# Recognition of diphthine synthase by a helical minibinder

The target, diphthine synthase (DPH5) from Nitrososphaerota, possibly a single domain of the enzyme: MHFTESDAINVLTKCLDKPSDNSSKIKNISVQMIEKYVPMVRKALEDIRPLYNDSKEFQEVFENAELYINDAENFLKQGKDETAVLSIGYADGLVDALRIAKGIDPKM

The starting binder, 92 residues long: NELEELVEELEELLENDELSEKMKEIVEKVIKLLKEADNASKEEQINILRQMRKYIFEAFFEFIKNSGDEDGLEVLVILFIIYYYMTEEIFQ

Folding the sequences together gives this model.
Amino acid sequence: MHFTESDAINVLTKCLDKPSDNSSKIKNISVQMIEKYVPMVRKALEDIRPLYNDSKEFQEVFENAELYINDAENFLKQGKDETAVLSIGYADGLVDALRIAKGIDPKM
Amino acid sequence: NELEELVEELEELLENDELSEKMKEIVEKVIKLLKEADNASKEEQINILRQMRKYIFEAFFEFIKNSGDEDGLEVLVILFIIYYYMTEEIFQ
């Protein structure tokens, strides 16, 4: 089932087209926490990449993870904190899936 | 504290008629796990965190199935934030 990548891209693209995240419902979102997590996920993705150098079937997963990491940074600059959390959380999940496929424990 | 406030928001969302029943089931399971974590050993907290990650991905797939509904978005964001806080507390 390839449901996760294509469908997730379509849904996240729709979130990008929504009006600005002016909601303050998530008042306790720490910009510092998100800023800390983005480089951690980026490093984790780069650390796992060499294990997939000869695996063309996973290149789209790496491309999508990179896209969501970069998008999270852009969402933070735009003040779209909720969307940034979603984007980086999904990228983190893709990195964990890549780790699990190689028998590496999740970041825990 | 911040984690308690997030749990209260999740509990309020359970009363939302627009949230799918599957998403409500996931939220209820996460709330139960969080309450079990209050007095859990570090080993138990790590296991709870693994179970939460599983439910967070179930919530993400449900959010996708519901075409990115706004109420599901709010749930998913809160779940990821709770996950961040627990990860920080356990692994410092």

The site was largely helical. Its nonpolar surface included target Val11, Ile26, Ile29, Met33, Leu86 and Tyr90, with Gly89 and Gly93 leaving room for large side chains. Target Lys36, Asp92 and Asp96 supplied charges, while Phe3 and Met108 lay in loops near the chain ends. The binder met this surface mainly with its third and fourth helices.

All structures and binding outcomes described here were predicted from modeled complexes, and none was measured. Each variant was made from, and compared with, the best design so far, called the reference. Changes always refer to binder residues.

## Glu5Asp + Glu74Arg

Neither Glu5, in the binder's first helix, nor Glu74, in its fourth, had a steady contact with the target. In the presence of both changes, predicted binding appeared unaffected, and the starting design remained the reference.

Asp5 grazed target Lys25, Arg74 packed against target Glu82 and formed a salt bridge with it, and binder Phe61 reached target Phe3. The new ion pair may have gained little because exposed charges are already well solvated by water.

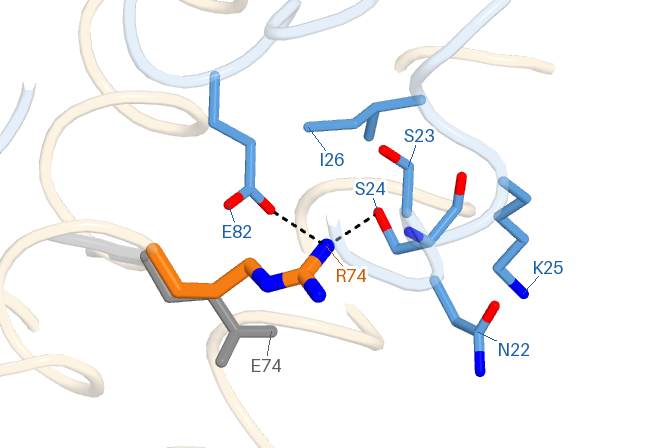
Glu74Arg near target Lys25, Ile26 and Glu82, with the old side chain in gray, the new one in orange and target residues in blue. Only one of the repeated predictions is pictured each time, with dashes for its possible hydrogen bonds; the text follows the consensus of the predictions, so the two can differ.

## Glu9Met + Glu88Gln

Glu9, in the first helix, only brushed target Lys25, whereas Glu88, in the fourth, lay against target Lys36 in a salt bridge. No effect on affinity was expected from the pair, and it was not kept.

Met9 packed against target Lys25 and Ile26, while Gln88 gave up the bridge and just reached target Met40. Binder Phe60 replaced Lys65 against target Phe3, and binder Arg53 lost a backbone hydrogen bond to target Asp92. Gains and losses may have canceled, or each may have been small.

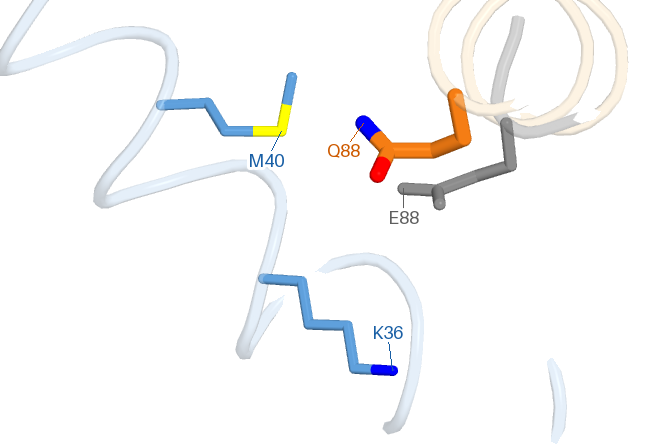
Glu88Gln with target Lys36 and Met40.

## Arg50Asn + Phe60Ile

In the third helix, Arg50 rested on target Met108, and Phe60 on target Leu86 and Tyr90. For this variant, the predicted strength of binding shrank, and both changes were dropped.

The binder could no longer be placed reliably. Both side chains had become shorter and could have lost packing, but the pair did not reveal which mattered.

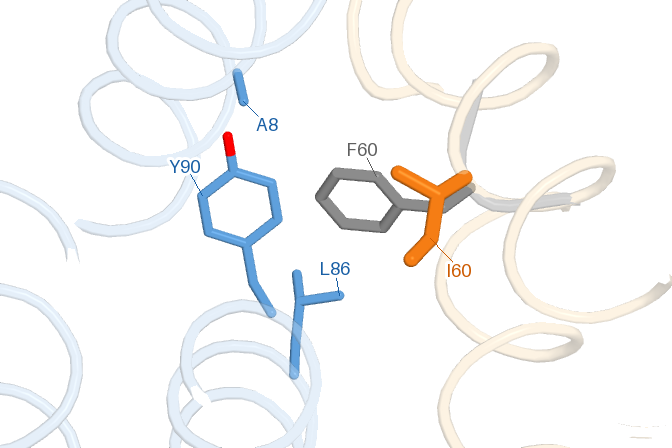
Phe60Ile, laid onto the reference pose, with target Ala8, Leu86 and Tyr90.

## Ile64Phe

Ile64, in the third helix, fitted among target Phe3, Asp7, Ala8 and Val11. With phenylalanine there, modeled binding appeared diminished, and isoleucine stayed.

No dependable arrangement of the complex emerged. A rigid ring was probably too bulky for a space that the branched aliphatic side chain already filled.

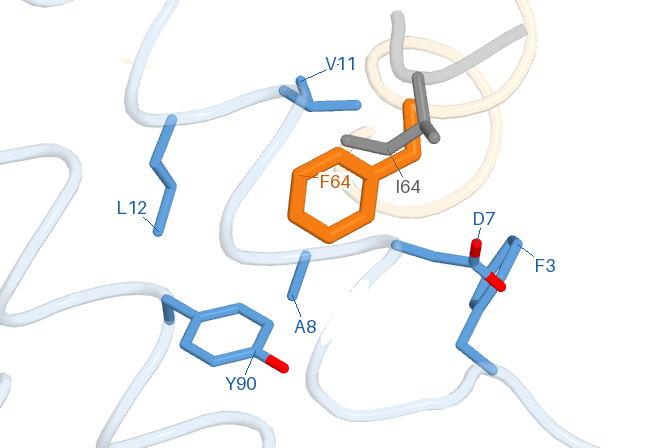
Ile64Phe among target Phe3, Asp7, Ala8, Val11, Leu12 and Tyr90.

## Glu88Asp

This change shortened the binder's acidic partner for target Lys36. The expected effect on affinity was negligible, and the reference stood.

Asp88 preserved both the packing and the salt bridge, presumably because the flexible lysine could adjust. Elsewhere, binder Phe61 took over from Lys65 against target Phe3, and binder Val77 gained contact with target Leu86.

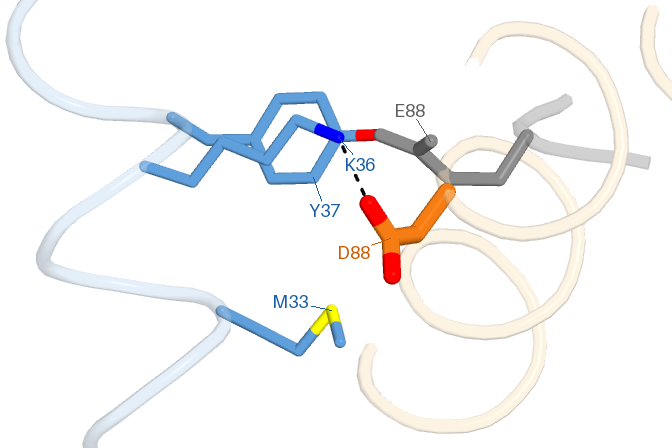
Glu88Asp beside target Met33, Lys36 and Tyr37.

## Phe60Val

Here the ring lying on target Leu86 and Tyr90 was replaced on its own. The computed strength of binding fell, and the change was discarded.

The binder's position became uncertain. Valine is nonpolar but probably too short to span the two target residues. Together with the earlier isoleucine variant, this suggested that position 60 needed the reach and broad face of a ring.

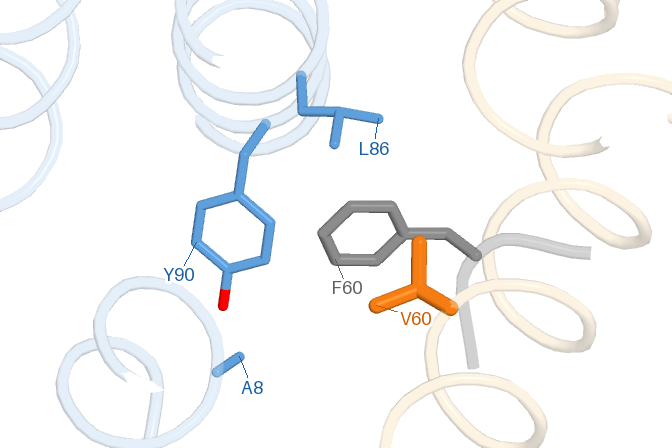
Phe60Val with target Ala8, Leu86 and Tyr90.

## Phe63His

Phe63, in the third helix, packed against target Val11 and Leu86. In the presence of histidine, predicted binding appeared weaker, so phenylalanine was retained.

The modeling gave no trustworthy complex. Imidazole is smaller and more polar than a phenyl ring, and these aliphatic neighbors would offer no hydrogen bonds to repay its loss of water.

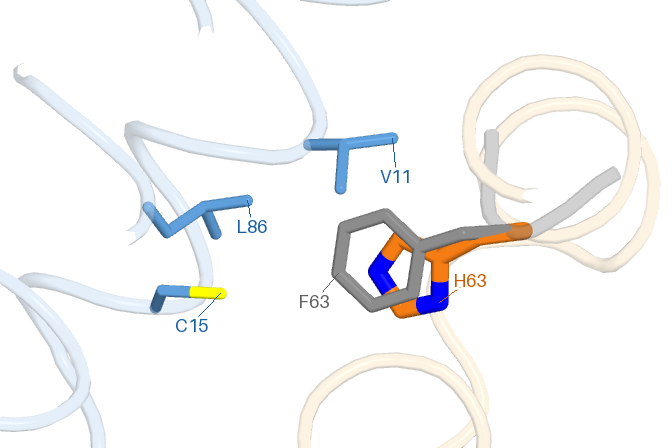
Phe63His, superimposed on the reference pose, with target Val11, Cys15 and Leu86.

## Tyr85Phe + Phe91Val

In the fourth helix, Tyr85 touched target Met33 and Phe91 touched target Met108. Essentially no effect on affinity was predicted, and neither change was adopted.

Phe85 packed against target Ile29 instead, Val91 still reached Met108, and binder Phe61 met target Phe3. Nonpolar contact survived at both positions, which may explain why the hydroxyl at 85 and the ring at 91 could be spared together.

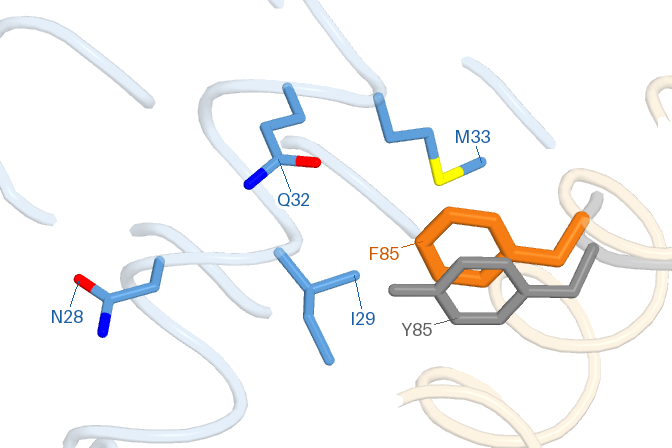
Tyr85Phe near target Asn28, Ile29, Gln32 and Met33.

## Glu70Asp

Glu70, early in the fourth helix, made only glancing contact with Lys18 in a target loop. For this variant, the modeled strength of binding persisted, and the reference was unchanged.

Asp70 formed a salt bridge with Lys18. As with Arg74, an added ion pair at the rim seemed to be worth little.

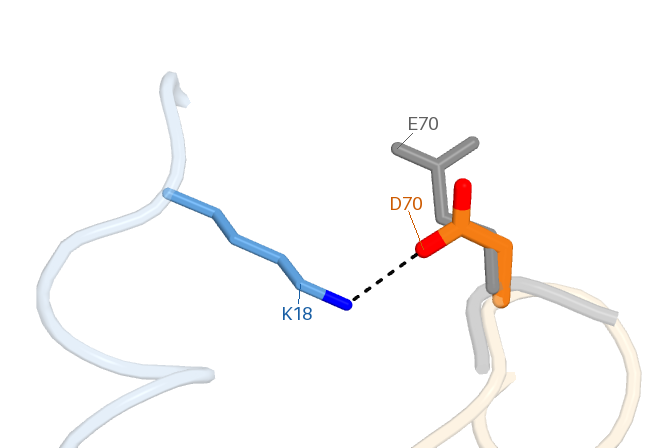
Glu70Asp and target Lys18.

## Tyr85Asn

This variant replaced the binder's ring against target Met33 with a small amide. Predicted binding appeared diminished, and the change was rejected.

No well-defined binding mode remained. Since phenylalanine had been tolerated, the likely loss was nonpolar bulk, although asparagine's poor helix propensity could also have contributed.

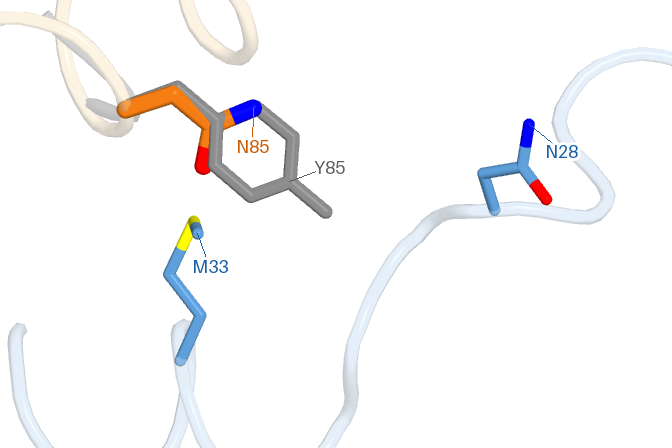
Tyr85Asn, overlaid on the reference pose, with target Asn28 and Met33.

## Phe91Ile

Phe91 lay at the binder's C-terminal end, against target Met108. No appreciable effect on affinity was expected from isoleucine, which was not carried forward.

Ile91 kept that contact, and binder Tyr84 gained a hydrogen bond to target Asp92. As with valine, a smaller hydrophobic group seemed sufficient beside the pliable methionine.

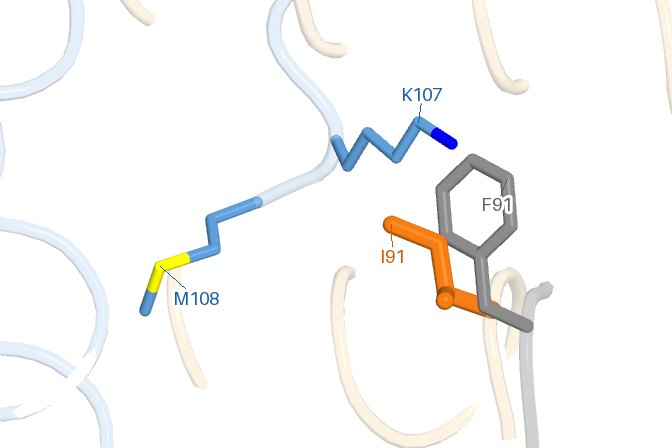
Phe91Ile with target Lys107 and Met108.

## Arg53Lys + Ile78Tyr

Arg53, in the third helix, formed salt bridges with target Asp92 and Asp96, packed on Asp96 and hydrogen-bonded to the backbone of Asp92. It also lay near the like charge of target Lys107. Ile78, in the fourth helix, scarcely reached target Ile26. For this variant, the predicted strength of binding grew, and it became the reference.

Lys53 kept the bridges and packing, but neither the backbone bond nor the close approach to Lys107. Tyr78 packed against Ile26, as did binder Ile81, and binder Glu5 paired with target Lys25. Reduced repulsion and fuller packing were both plausible causes, which this variant could not separate.

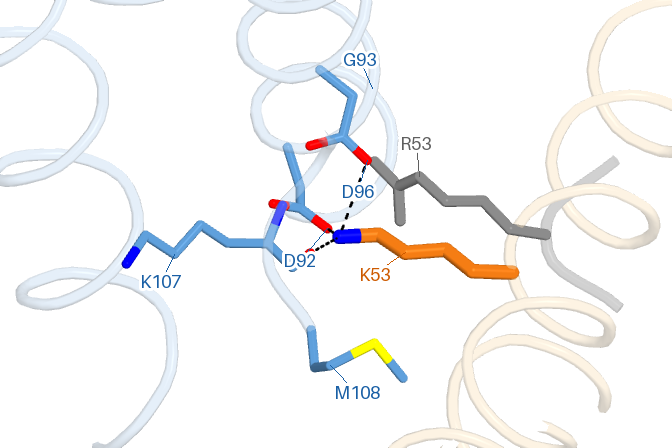
Arg53Lys with target Asp92, Gly93, Asp96, Lys107 and Met108.

## Phe63Tyr + Val77Thr

Phe63 lay against target Val11 and Leu86, and Val77, in the fourth helix, against target Glu82 and Val85. With both replaced, computed binding appeared reduced, and the pair was set aside.

The docking of the binder was left in doubt. Each change put a hydroxyl into a packed contact, where burial could be costly. This agreed with the histidine result at position 63, but either change could have been responsible.

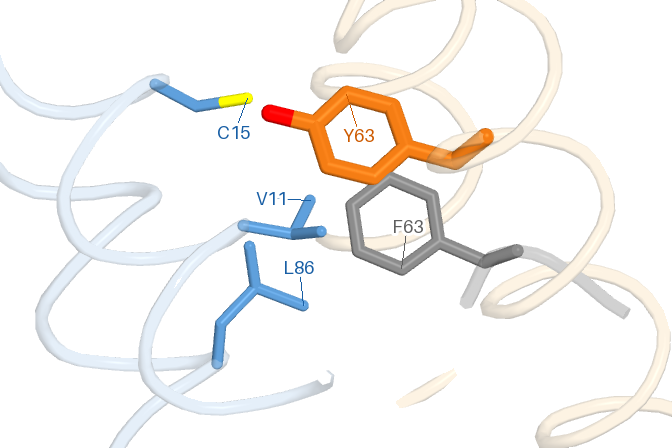
Phe63Tyr beside target Val11, Cys15 and Leu86.

## Glu9Leu

In the current reference, binder Glu9 formed a salt bridge with target Lys25. The predicted effect of leucine on affinity was detrimental, and glutamate stayed.

The complex could not be modeled with confidence. Loss of the bridge was a possible cause, yet methionine had been tolerated earlier, alongside Glu88Gln. The charge may have mattered more in the new reference, or flexible methionine may have fitted where branched leucine could not.

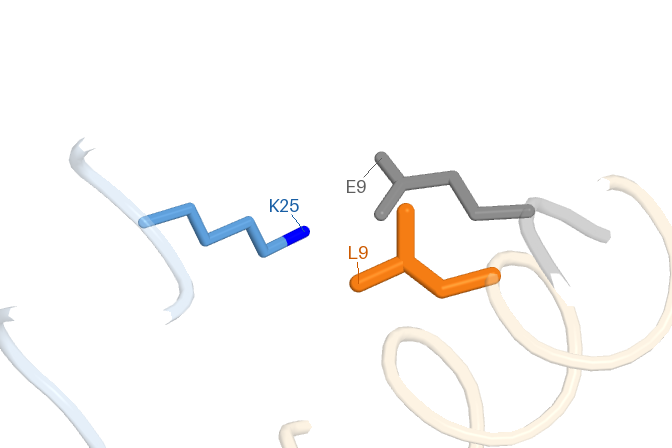
Glu9Leu and target Lys25.

## Lys53Arg

Lys53 bridged target Asp92 and Asp96, and this change restored arginine while leaving binder Tyr78 in place. The expected strength of binding shrank, so lysine was kept.

No convincing placement was found. Lysine therefore mattered in the presence of Tyr78, and the tyrosine alone did not reproduce the earlier gain. Arginine's larger charged group may again have come too near target Lys107, although it had allowed a defined complex in the starting design.

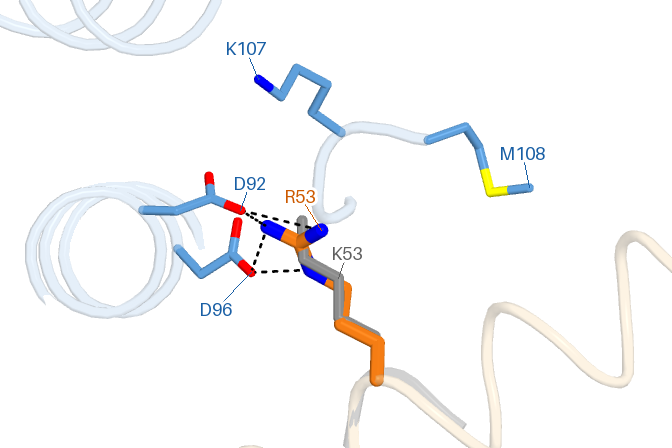
Lys53Arg with target Asp92, Asp96, Lys107 and Met108.

## Phe61Gly

Phe61, in the third helix, leaned on target Phe3. In the presence of glycine, predicted binding appeared unaffected, and the reference was retained.

Gly61 made only faint contact with Phe3. The ring's contact had come and gone among earlier variants, suggesting that this end of the target offered little anchorage.

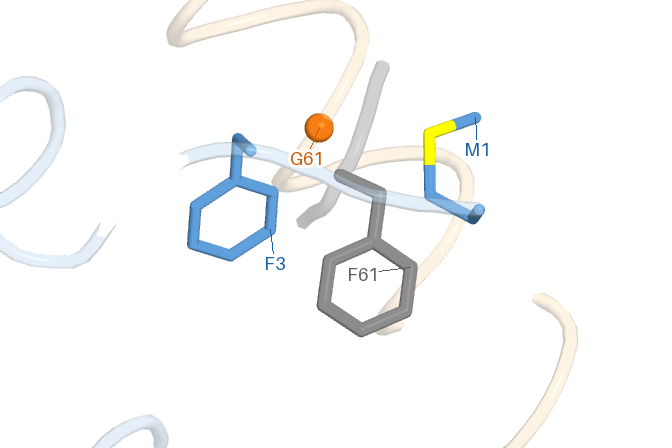
Phe61Gly near target Met1 and Phe3.

## Tyr83His

Tyr83, in the fourth helix, packed against target Met108 in the reference. The predicted effect on affinity was strongly beneficial, and this variant became the reference.

His83 still packed on Met108. Elsewhere, binder Lys53 gained contact with Met108, Phe57 with target Tyr90, and Glu2 with target Lys25. The smaller ring may have let the helices settle more closely, but the contacts did not fully explain so large a gain.

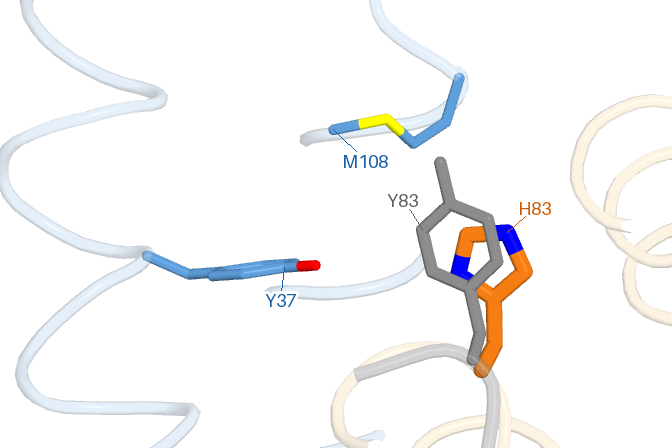
Tyr83His with target Tyr37 and Met108.

## The final design

The best design carried Arg53Lys + Ile78Tyr + Tyr83His. It was predicted to bind far better than the starting design, with a confidently modeled interface.

Its sequence: NELEELVEELEELLENDELSEKMKEIVEKVIKLLKEADNASKEEQINILRQMKKYIFEAFFEFIKNSGDEDGLEVLVYLFIIHYYMTEEIFQ

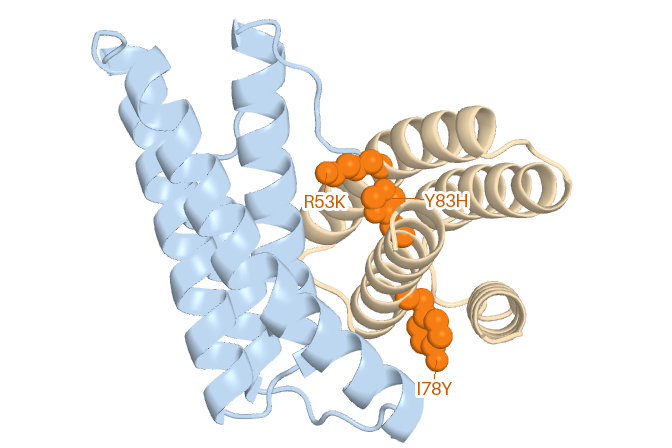
The final complex, with the target in pale blue, the binder in pale orange and the side chains that differ from the start as orange spheres.

## What the target wants from a binder

The predictions favored a closely fitted nonpolar core: binder Phe60 against target Leu86 and Tyr90, Phe63 against Val11 and Leu86, and Ile64 against Ala8 and Val11. Shrinking position 60, making 63 polar and enlarging 64 were all disfavored. Position 85 did best with an aromatic ring rather than a small amide. Binder Phe57, Leu73, Leu76, Phe80, Ile81 and Tyr84 extended the modeled packing but were never varied.

Around that core, the predictions favored lysine over arginine at 53, facing target Asp92 and Asp96, and above all histidine over tyrosine at 83, beside target Met108. Tyr78 covered target Ile26, though its own contribution was not established. Glutamate was preferred to leucine at 9, opposite target Lys25.

Positions 61, 88 and 91 tolerated the replacements tried, and added salt bridges from 70 and 74 brought no predicted gain. The models thus favored preserving the core's shape and hydrophobicity and refining the fit beside target Asp96 and Met108 over adding ion pairs at the rim.